Minibinder design against a bacterial CENP-V/GFA domain-containing protein

The binder covered a largely nonpolar surface of a bacterial CENP-V/GFA domain-containing protein, where methionines and prolines from a helical stretch, neighbouring strands and loops lay among a few aspartates. All structures and effects on binding described here were computed rather than measured.

Target sequence: MTDWKLPWKASCLCGGVQMKISAPPMVTMVCHCRGCQKLTSGPYSLSMFLPDAGFEVTSGEPVIGALKGEHKHFYCPDCLSWLFTRPAGMDMVNLRSTMLDNAAWAAPIMETGTATRLPFAQTGAEFSYEGFPEMSDFPMIMQAFADHGARPDNS

Starting 90-residue minibinder: MKLTADQKSRKLLGVLMATFNVMNEALRKVEEEIRANVGGEAGERKVAEAKAIVSKRQMEIMKAYQKGKVEIYKQAAEDEANDEGDDARQ

A model of the two together, with the target as the first chain:
Amino acid sequence: MTDWKLPWKASCLCGGVQMKISAPPMVTMVCHCRGCQKLTSGPYSLSMFLPDAGFEVTSGEPVIGALKGEHKHFYCPDCLSWLFTRPAGMDMVNLRSTMLDNAAWAAPIMETGTATRLPFAQTGAEFSYEGFPEMSDFPMIMQAFADHGARPDNS
Amino acid sequence: MKLTADQKSRKLLGVLMATFNVMNEALRKVEEEIRANVGGEAGERKVAEAKAIVSKRQMEIMKAYQKGKVEIYKQAAEDEANDEGDDARQ
Repeated sequence: MTDWKLPWKASCLCGGVQMKISAPPMVTMVCHCRGCQKLTSGPYSLSMFLPDAGFEVTSGEPVIGALKGEHKHFYCPDCLSWLFTRPAGMDMVNLRSTMLDNAAWAAPIMETGTATRLPFAQTGAEFSYEGFPEMSDFPMIMQAFADHGARPDNS
Repeated sequence: MKLTADQKSRKLLGVLMATFNVMNEALRKVEEEIRANVGGEAGERKVAEAKAIVSKRQMEIMKAYQKGKVEIYKQAAEDEANDEGDDARQ
């Protein structure tokens, strides 16, 4: 048995899109960029990077929306919940953590886009980047997440 | 020694980190060589090009790591399903 309590279920607001997670995240995170603020109507996006092969849409048909670019942002076509992003060329899914049936544990290990952070938006993230970390930094962050990052039982 | 899925995943991450450390050190030495022979903005542009090459290869290694991680947890889920069938009395 793993300490991740996999698999996890996730869904949009209306339930029309259902998702299953069968492998644990690489990291949990926040992005403070202006795009994320506008897309969430909140201070930041809360998300996690998952291996693509450990993520599945089990019901419904997400649609691509939001900003034009290489990253594909997926939404429920009915309720417009922002569900996940597929970053270009990475074989990863960046899941909006609050789509999980149980998201209370998903505190971020890192925060990105702090150049535009709202001054009252405190996250407790261990790693902070004004932009986005270089690929070469990721194993260090992933190691910290593996060592002491958030877990479903530890919220 | 018997390893859990979480322990196997941690060992795989250790290999990823070791691989990145070797690649980063190699890149650092290339950057030093470039700067020693090509100064100024031209040198820094060549350093940026070398970084981009290494970063692309690091991304491919990251993809391989991700596949291995998923396989570890897929196997663990299969093992758990088999054990539940045998433990119905307990």

At the start, the binder's first helix laid Leu13, Leu16, Met17 and Phe20 along the target's helical stretch from Met135 to Gln143. Its second helix crossed the target's Met90 and Met92 and continued toward Pro24 and Pro51. Each mutant was made from, and compared with, the best design so far, called the incumbent. Mutated positions always belong to the binder, and their contact partners to the target.

1. The first mutant put methionine in place of Ala5, arginine in place of Gln58 and tyrosine in place of Val70. Ala5 had grazed target Thr2, Gln58 had touched Ser136, and Val70 had rested on Pro51, Ala53 and Gly54. In predicted binding, these mutations made the binder far inferior to the starting design, which stayed. The mutant could not be placed reliably on the target, so no contacts explained the loss.

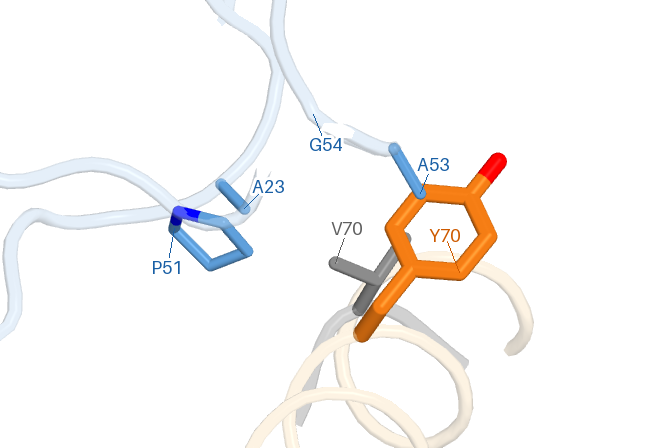
Tyrosine (orange) in place of Val70 (gray), with target Ala23, Pro51, Ala53 and Gly54 in blue. These views use one predicted model apiece and draw its polar contacts as dashes; the text goes by what most predictions agree on, which may be fewer bonds.

2. Valine went in place of Met17, which had lain against target Pro139 and Gln143. The mutant's predicted affinity was higher, and it became the incumbent. Val17 kept both partners, while binder Leu16 gained contact with target Met142. A compact nonpolar side chain may have let the helix settle more comfortably.

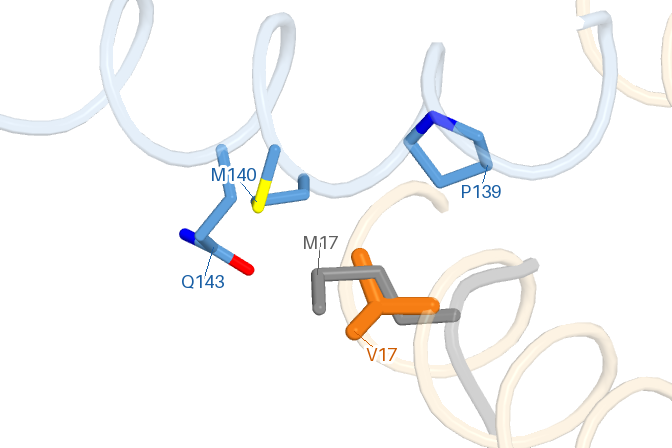
Valine in place of Met17, beside target Pro139, Met140 and Gln143.

3. This mutant had aspartate in place of Glu32, lysine in place of Glu60 and tyrosine in place of Lys69. Only Lys69 had consistently touched the target, at Pro24. Carrying these, the binder was expected to attach about as firmly, and the incumbent stayed. Tyr69 hydrogen-bonded to the Pro24 backbone and added Met26 and Pro51, but contacts lost elsewhere with target Met90 and Met142 may have offset that.

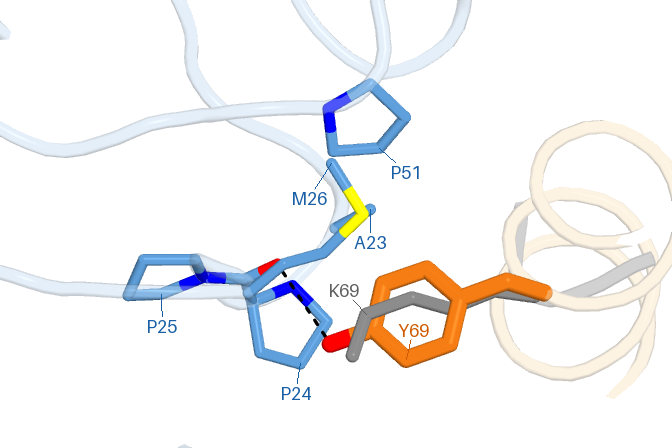
Tyrosine in place of Lys69, beside target Pro24, Met26 and Pro51.

4. Proline went in place of Asp6, which had touched target Thr2. In modelled binding, this made the binder inferior to the incumbent, and it was dropped. Pro6 met Asp3 instead, binder Tyr73 gained a hydrogen bond to target Trp4, and binder Leu16 and Met62 lost methionine contacts. Lacking a backbone amide hydrogen, proline may have disturbed the start of the first helix.

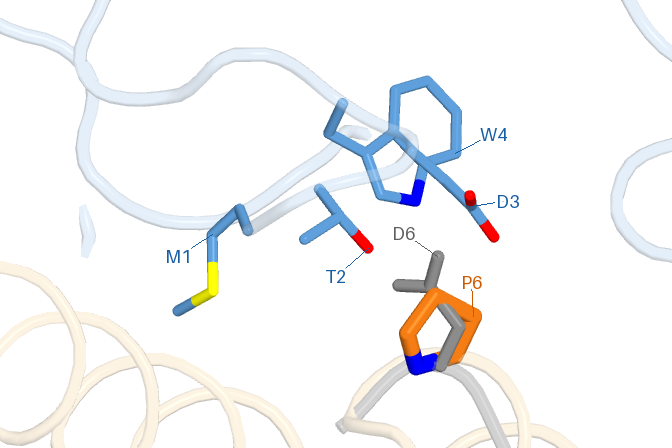
Proline in place of Asp6, beside target Thr2, Asp3 and Trp4.

5. The mutations were glutamate in place of both Gln7 and Lys29, neither at the interface, and methionine in place of Gln66, which had touched target Met26 and Met92 and hydrogen-bonded to the Met90 backbone. Computed affinity was about the same, so none was kept. Met66 contacted Met26, Pro51, Asp91 and Met92, perhaps trading the hydrogen bond evenly for broader packing.

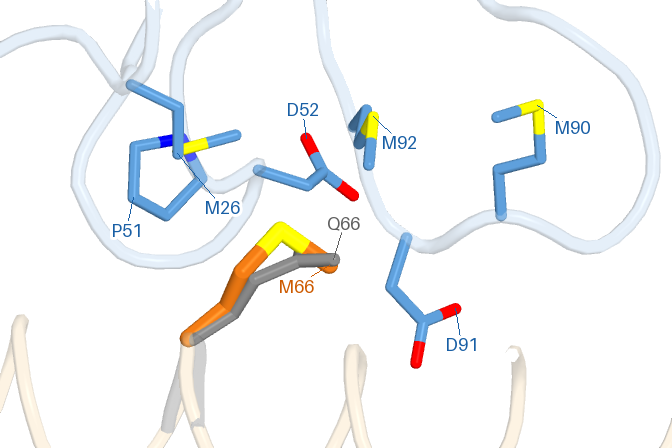
Methionine in place of Gln66, among target Met26, Pro51, Asp91 and Met92.

6. Histidine went in place of Ser9, isoleucine in place of Gln66 and leucine in place of Lys69. Ser9 had lacked a regular partner, Gln66 had met target Met26, Met90 and Met92, and Lys69 had met Pro24. With these, the binder was predicted to attach more firmly, and all three were carried forward. His9 brushed Pro24, Ile66 sat against Asp91 and Met92, Leu69 covered Met26, and binder Tyr73 gained target Ala23 and Pro51. Aliphatic side chains plausibly suited this greasy patch, though no mutation was tested alone.

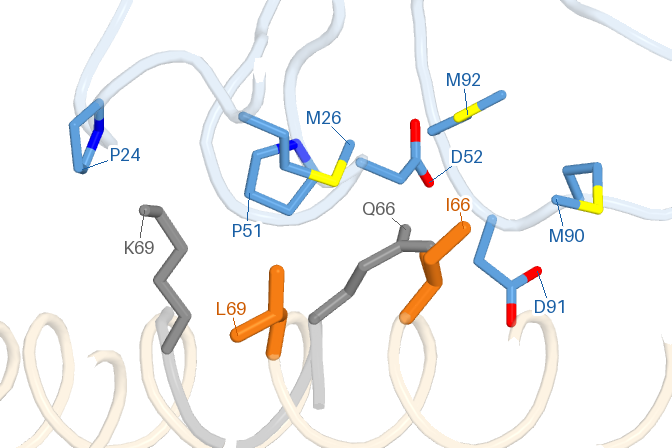
Isoleucine in place of Gln66 and leucine in place of Lys69, near target Pro24, Met26, Asp91 and Met92.

7. This mutant put methionine in place of Arg10, serine in place of Met59 and alanine in place of Tyr73. Arg10 had hydrogen-bonded to the target's Ala146 backbone and paired with Asp147; Met59 had touched Met90 and Met135; Tyr73 had covered Ala23, Pro24 and Pro51. In predicted binding it was far inferior, and was discarded. Met10 retained only Ala146, Ser59 scarcely reached Met135, and Ala73 lost its partners. Stripping away so much packing probably hurt, but the blame could not be apportioned.

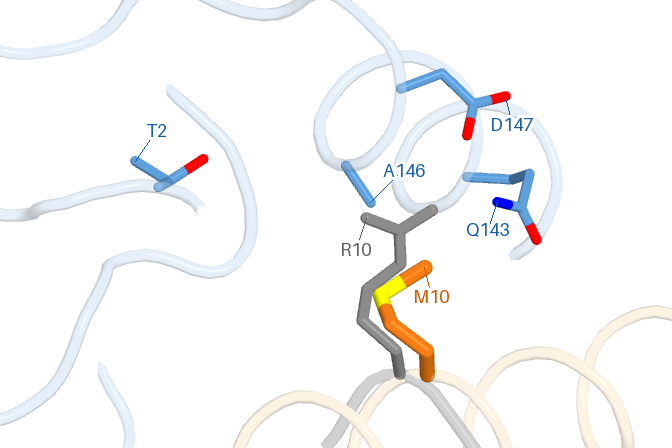
Methionine in place of Arg10, beside target Gln143, Ala146 and Asp147.

8. Phenylalanine went in place of Tyr73, whose partners had been target Ala23, Pro24 and Pro51. Predicted affinity was lower, and tyrosine stayed. Phe73 kept Pro24 but exchanged the others for Trp4, suggesting that the hydroxyl had helped position the ring.

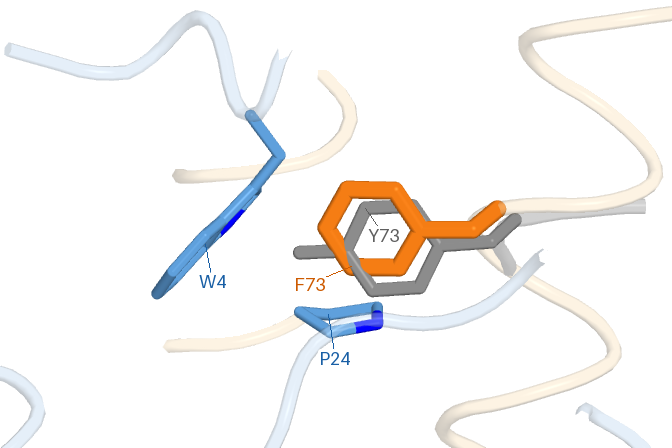
Phenylalanine in place of Tyr73, near target Trp4 and Pro24, with the old binder overlaid on the new pose.

9. Alanine went in place of Gly14, which had only skimmed target Gln143. The binder was expected to attach with about equal firmness, and glycine remained. Ala14 skimmed the same residue, so the added methyl group apparently found little to engage.

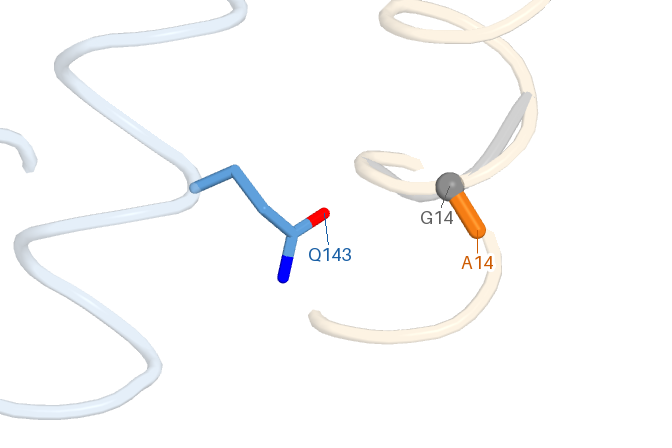
Alanine in place of Gly14, beside target Gln143.

10. The mutations were tyrosine in place of Phe20, arginine in place of Ile66 and methionine in place of Leu69. Phe20 had covered target Met135, Ser136 and Pro139; Ile66, Asp91 and Met92; and Leu69, Met26. In computed binding, they made the binder inferior to the incumbent and were dropped. Arg66 formed a salt bridge with Asp91 and Met69 added Pro24 and Pro51, but Tyr20 lost Met135, and binder Asn24 and Gln58 released target Ser136. Loosening along the target's helical stretch may have outweighed the gains.

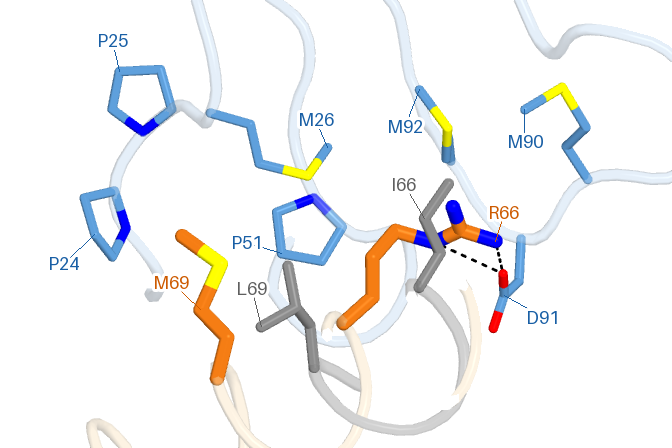
Arginine in place of Ile66 and methionine in place of Leu69, near target Met26, Pro51, Asp91 and Met92.

11. Tryptophan went in place of both Arg10 and Val17, and phenylalanine in place of Val70. Arg10 had held target Ala146 and Asp147; Val17, Pro139 and Gln143; and Val70, Ala53. Modelled affinity was far lower, so the incumbent stood. Trp10 kept its neighbours without the polar bonds, Trp17 exchanged Gln143 for Met140, and Phe70 added Gly54. Binder Tyr73 left target Ala23 and Pro51, and binder Asn24 lost its hydrogen bond, suggesting that the combined bulk displaced useful contacts.

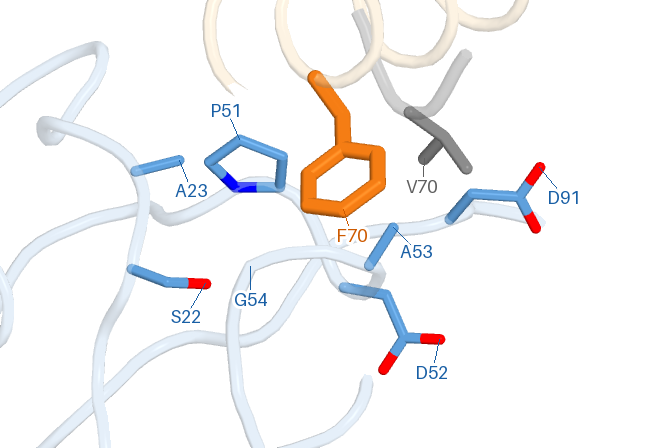
Phenylalanine in place of Val70, beside target Pro51, Ala53 and Gly54.

12. Glutamate went in place of Asp6, which had sat near the similarly charged target Asp3. Carrying it, the binder was predicted to hold about as firmly, and aspartate stayed. Glu6 reached Thr2, a peripheral contact that seemed to matter little.

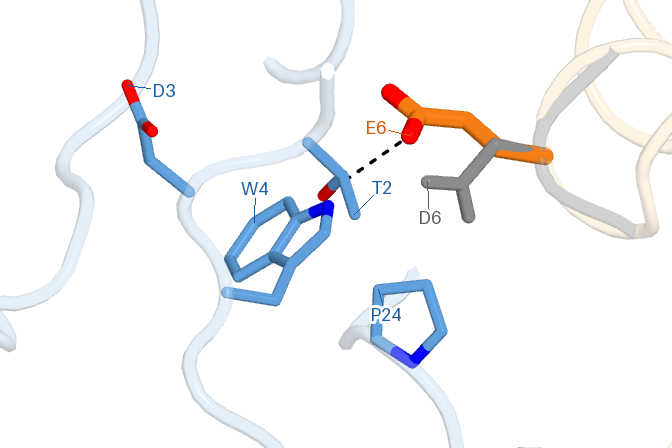
Glutamate in place of Asp6, beside target Thr2, Asp3 and Trp4.

13. This mutant had glutamate in place of each of Asp6, Val15 and Asn37, of which only Asp6 had approached the target, near Asp3. In predicted binding it was on par with the incumbent, which remained. Glu6 lightly brushed Met1, Thr2 and Trp4, while the other glutamates stayed off the interface, probably explaining the lack of effect.

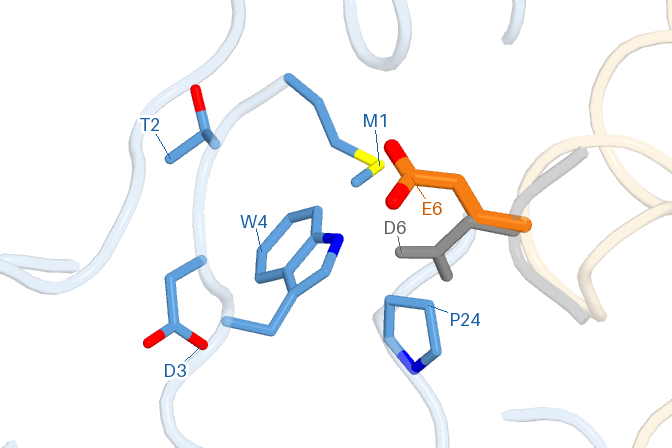
Glutamate in place of Asp6, near target Met1, Thr2 and Trp4.

14. Asparagine went in place of His9, tyrosine in place of Leu69 and methionine in place of Val70. The originals had respectively grazed target Pro24 and touched Met26 and Ala53. Computed affinity was about the same, and nothing was kept. Asn9 brushed Ala146, Tyr69 hydrogen-bonded to the Pro24 and Pro25 backbone, and Met70 spread onto Ala23, Pro51 and Gly54. Binder Tyr73 lost Ala23 and Pro51, so some of that target surface had apparently just changed hands.

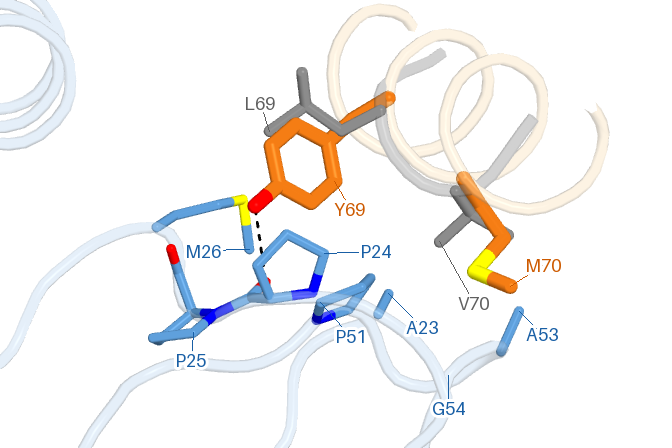
Methionine in place of Val70 and tyrosine in place of Leu69, near target Pro24, Pro51 and Ala53, with the old binder overlaid on the new pose.

15. The mutations were alanine in place of Gln58, proline in place of Lys67 and arginine in place of Leu69. Gln58 had touched target Met135 and Ser136, Lys67 had paired with Asp91, and Leu69 had covered Met26. The binder was expected to attach far less firmly, and the set was rejected. Ala58 kept only Met135, Pro67 lost the salt bridge, and Arg69 added hydrogen bonds to the Pro24 and Pro25 backbone. Proline within the second helix was a likely cause, though it was not tested alone.

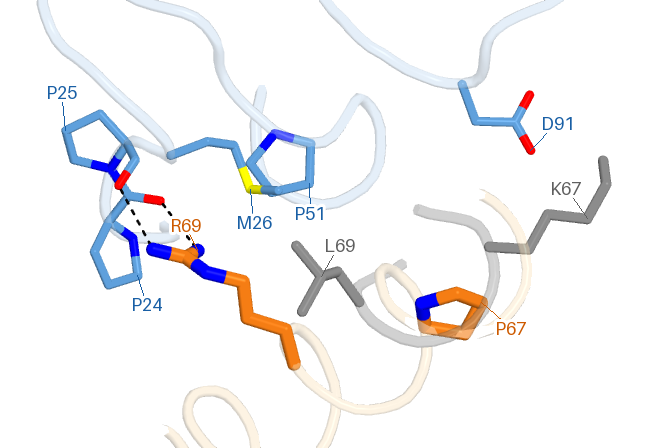
Arginine in place of Leu69 and proline in place of Lys67, near target Pro24, Pro25, Met26 and Asp91.

16. Histidine went in place of Phe20, glycine in place of Lys67 and phenylalanine in place of Tyr73. Phe20 had covered target Met135, Ser136 and Pro139; Lys67 had paired with Asp91; Tyr73 had touched Ala23, Pro24 and Pro51. In modelled binding the mutant was far inferior, and the incumbent stayed. His20 retained only Pro139, Gly67 lost the salt bridge, and Phe73 lost Pro51. Phe73 alone had cost less, suggesting that one or both of the other mutations added harm.

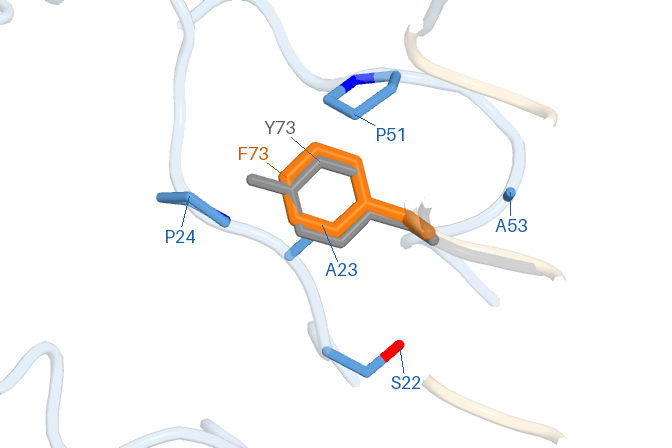
Phenylalanine in place of Tyr73, beside target Ala23, Pro24 and Pro51.

17. This mutant put serine in place of Arg10, arginine in place of Leu13 and methionine in place of Lys63. Arg10 had held target Ala146 and Asp147; Leu13, Met142 and Gln143; and Lys63, Met90. Predicted affinity was about the same, and the incumbent was retained. Ser10 fell out of contact and Met63 kept Met90, while Arg13 added Ala146 and a hydrogen bond to Gln143, possibly compensating for the missing Arg10.

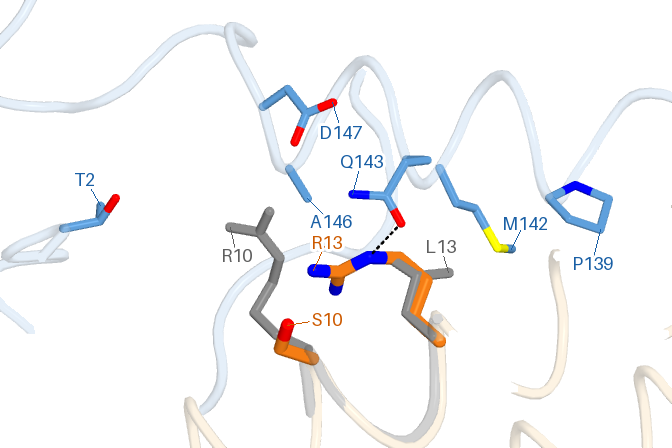
Arginine in place of Leu13 and serine in place of Arg10, near target Met142, Gln143, Ala146 and Asp147.

The best design overall carried valine in place of Met17, histidine in place of Ser9, isoleucine in place of Gln66 and leucine in place of Lys69. Its predicted binding was far better than the starting design's, and its interface was modelled with confidence.

Final sequence: MKLTADQKHRKLLGVLVATFNVMNEALRKVEEEIRANVGGEAGERKVAEAKAIVSKRQMEIMKAYIKGLVEIYKQAAEDEANDEGDDARQ

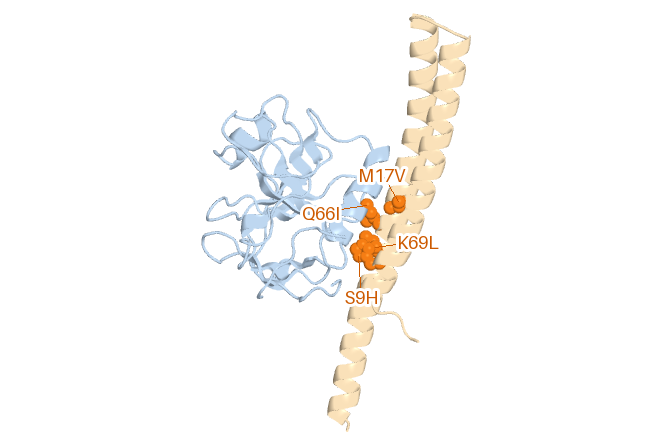
The final complex, with the target pale blue, the binder pale orange and the side chains that differ from the start as orange spheres.

The predictions favored well-fitted nonpolar contact across two regions. Against the target's Met135, Pro139, Met142 and Gln143, the binder relied on Leu13, Leu16, Val17, Phe20, Met59, Met62 and Tyr65. Compact valine was preferred to methionine at position 17, and mutants with a more polar ring at 20 fared worse, though always alongside other changes. Against the target's strands and loops, the favored set was aliphatic Ile66 and Leu69 on target Met92 and Met26, small Val70 on Ala53, and Tyr73 over Ala23, Pro24 and Pro51, where even phenylalanine fell short. Binder Arg10 and Lys67 supplied positive charges for target Asp147 and Asp91, although Arg10 was dispensable in a mutant bearing Arg13.

The predictions disfavored proline in either helix and, on evidence from combined mutations only, large aromatics at binder positions 17 and 70 or small side chains at 59, 67 and 73. Changes away from the interface brought no predicted gain, and neither did several mutants that made new contacts while giving up existing ones.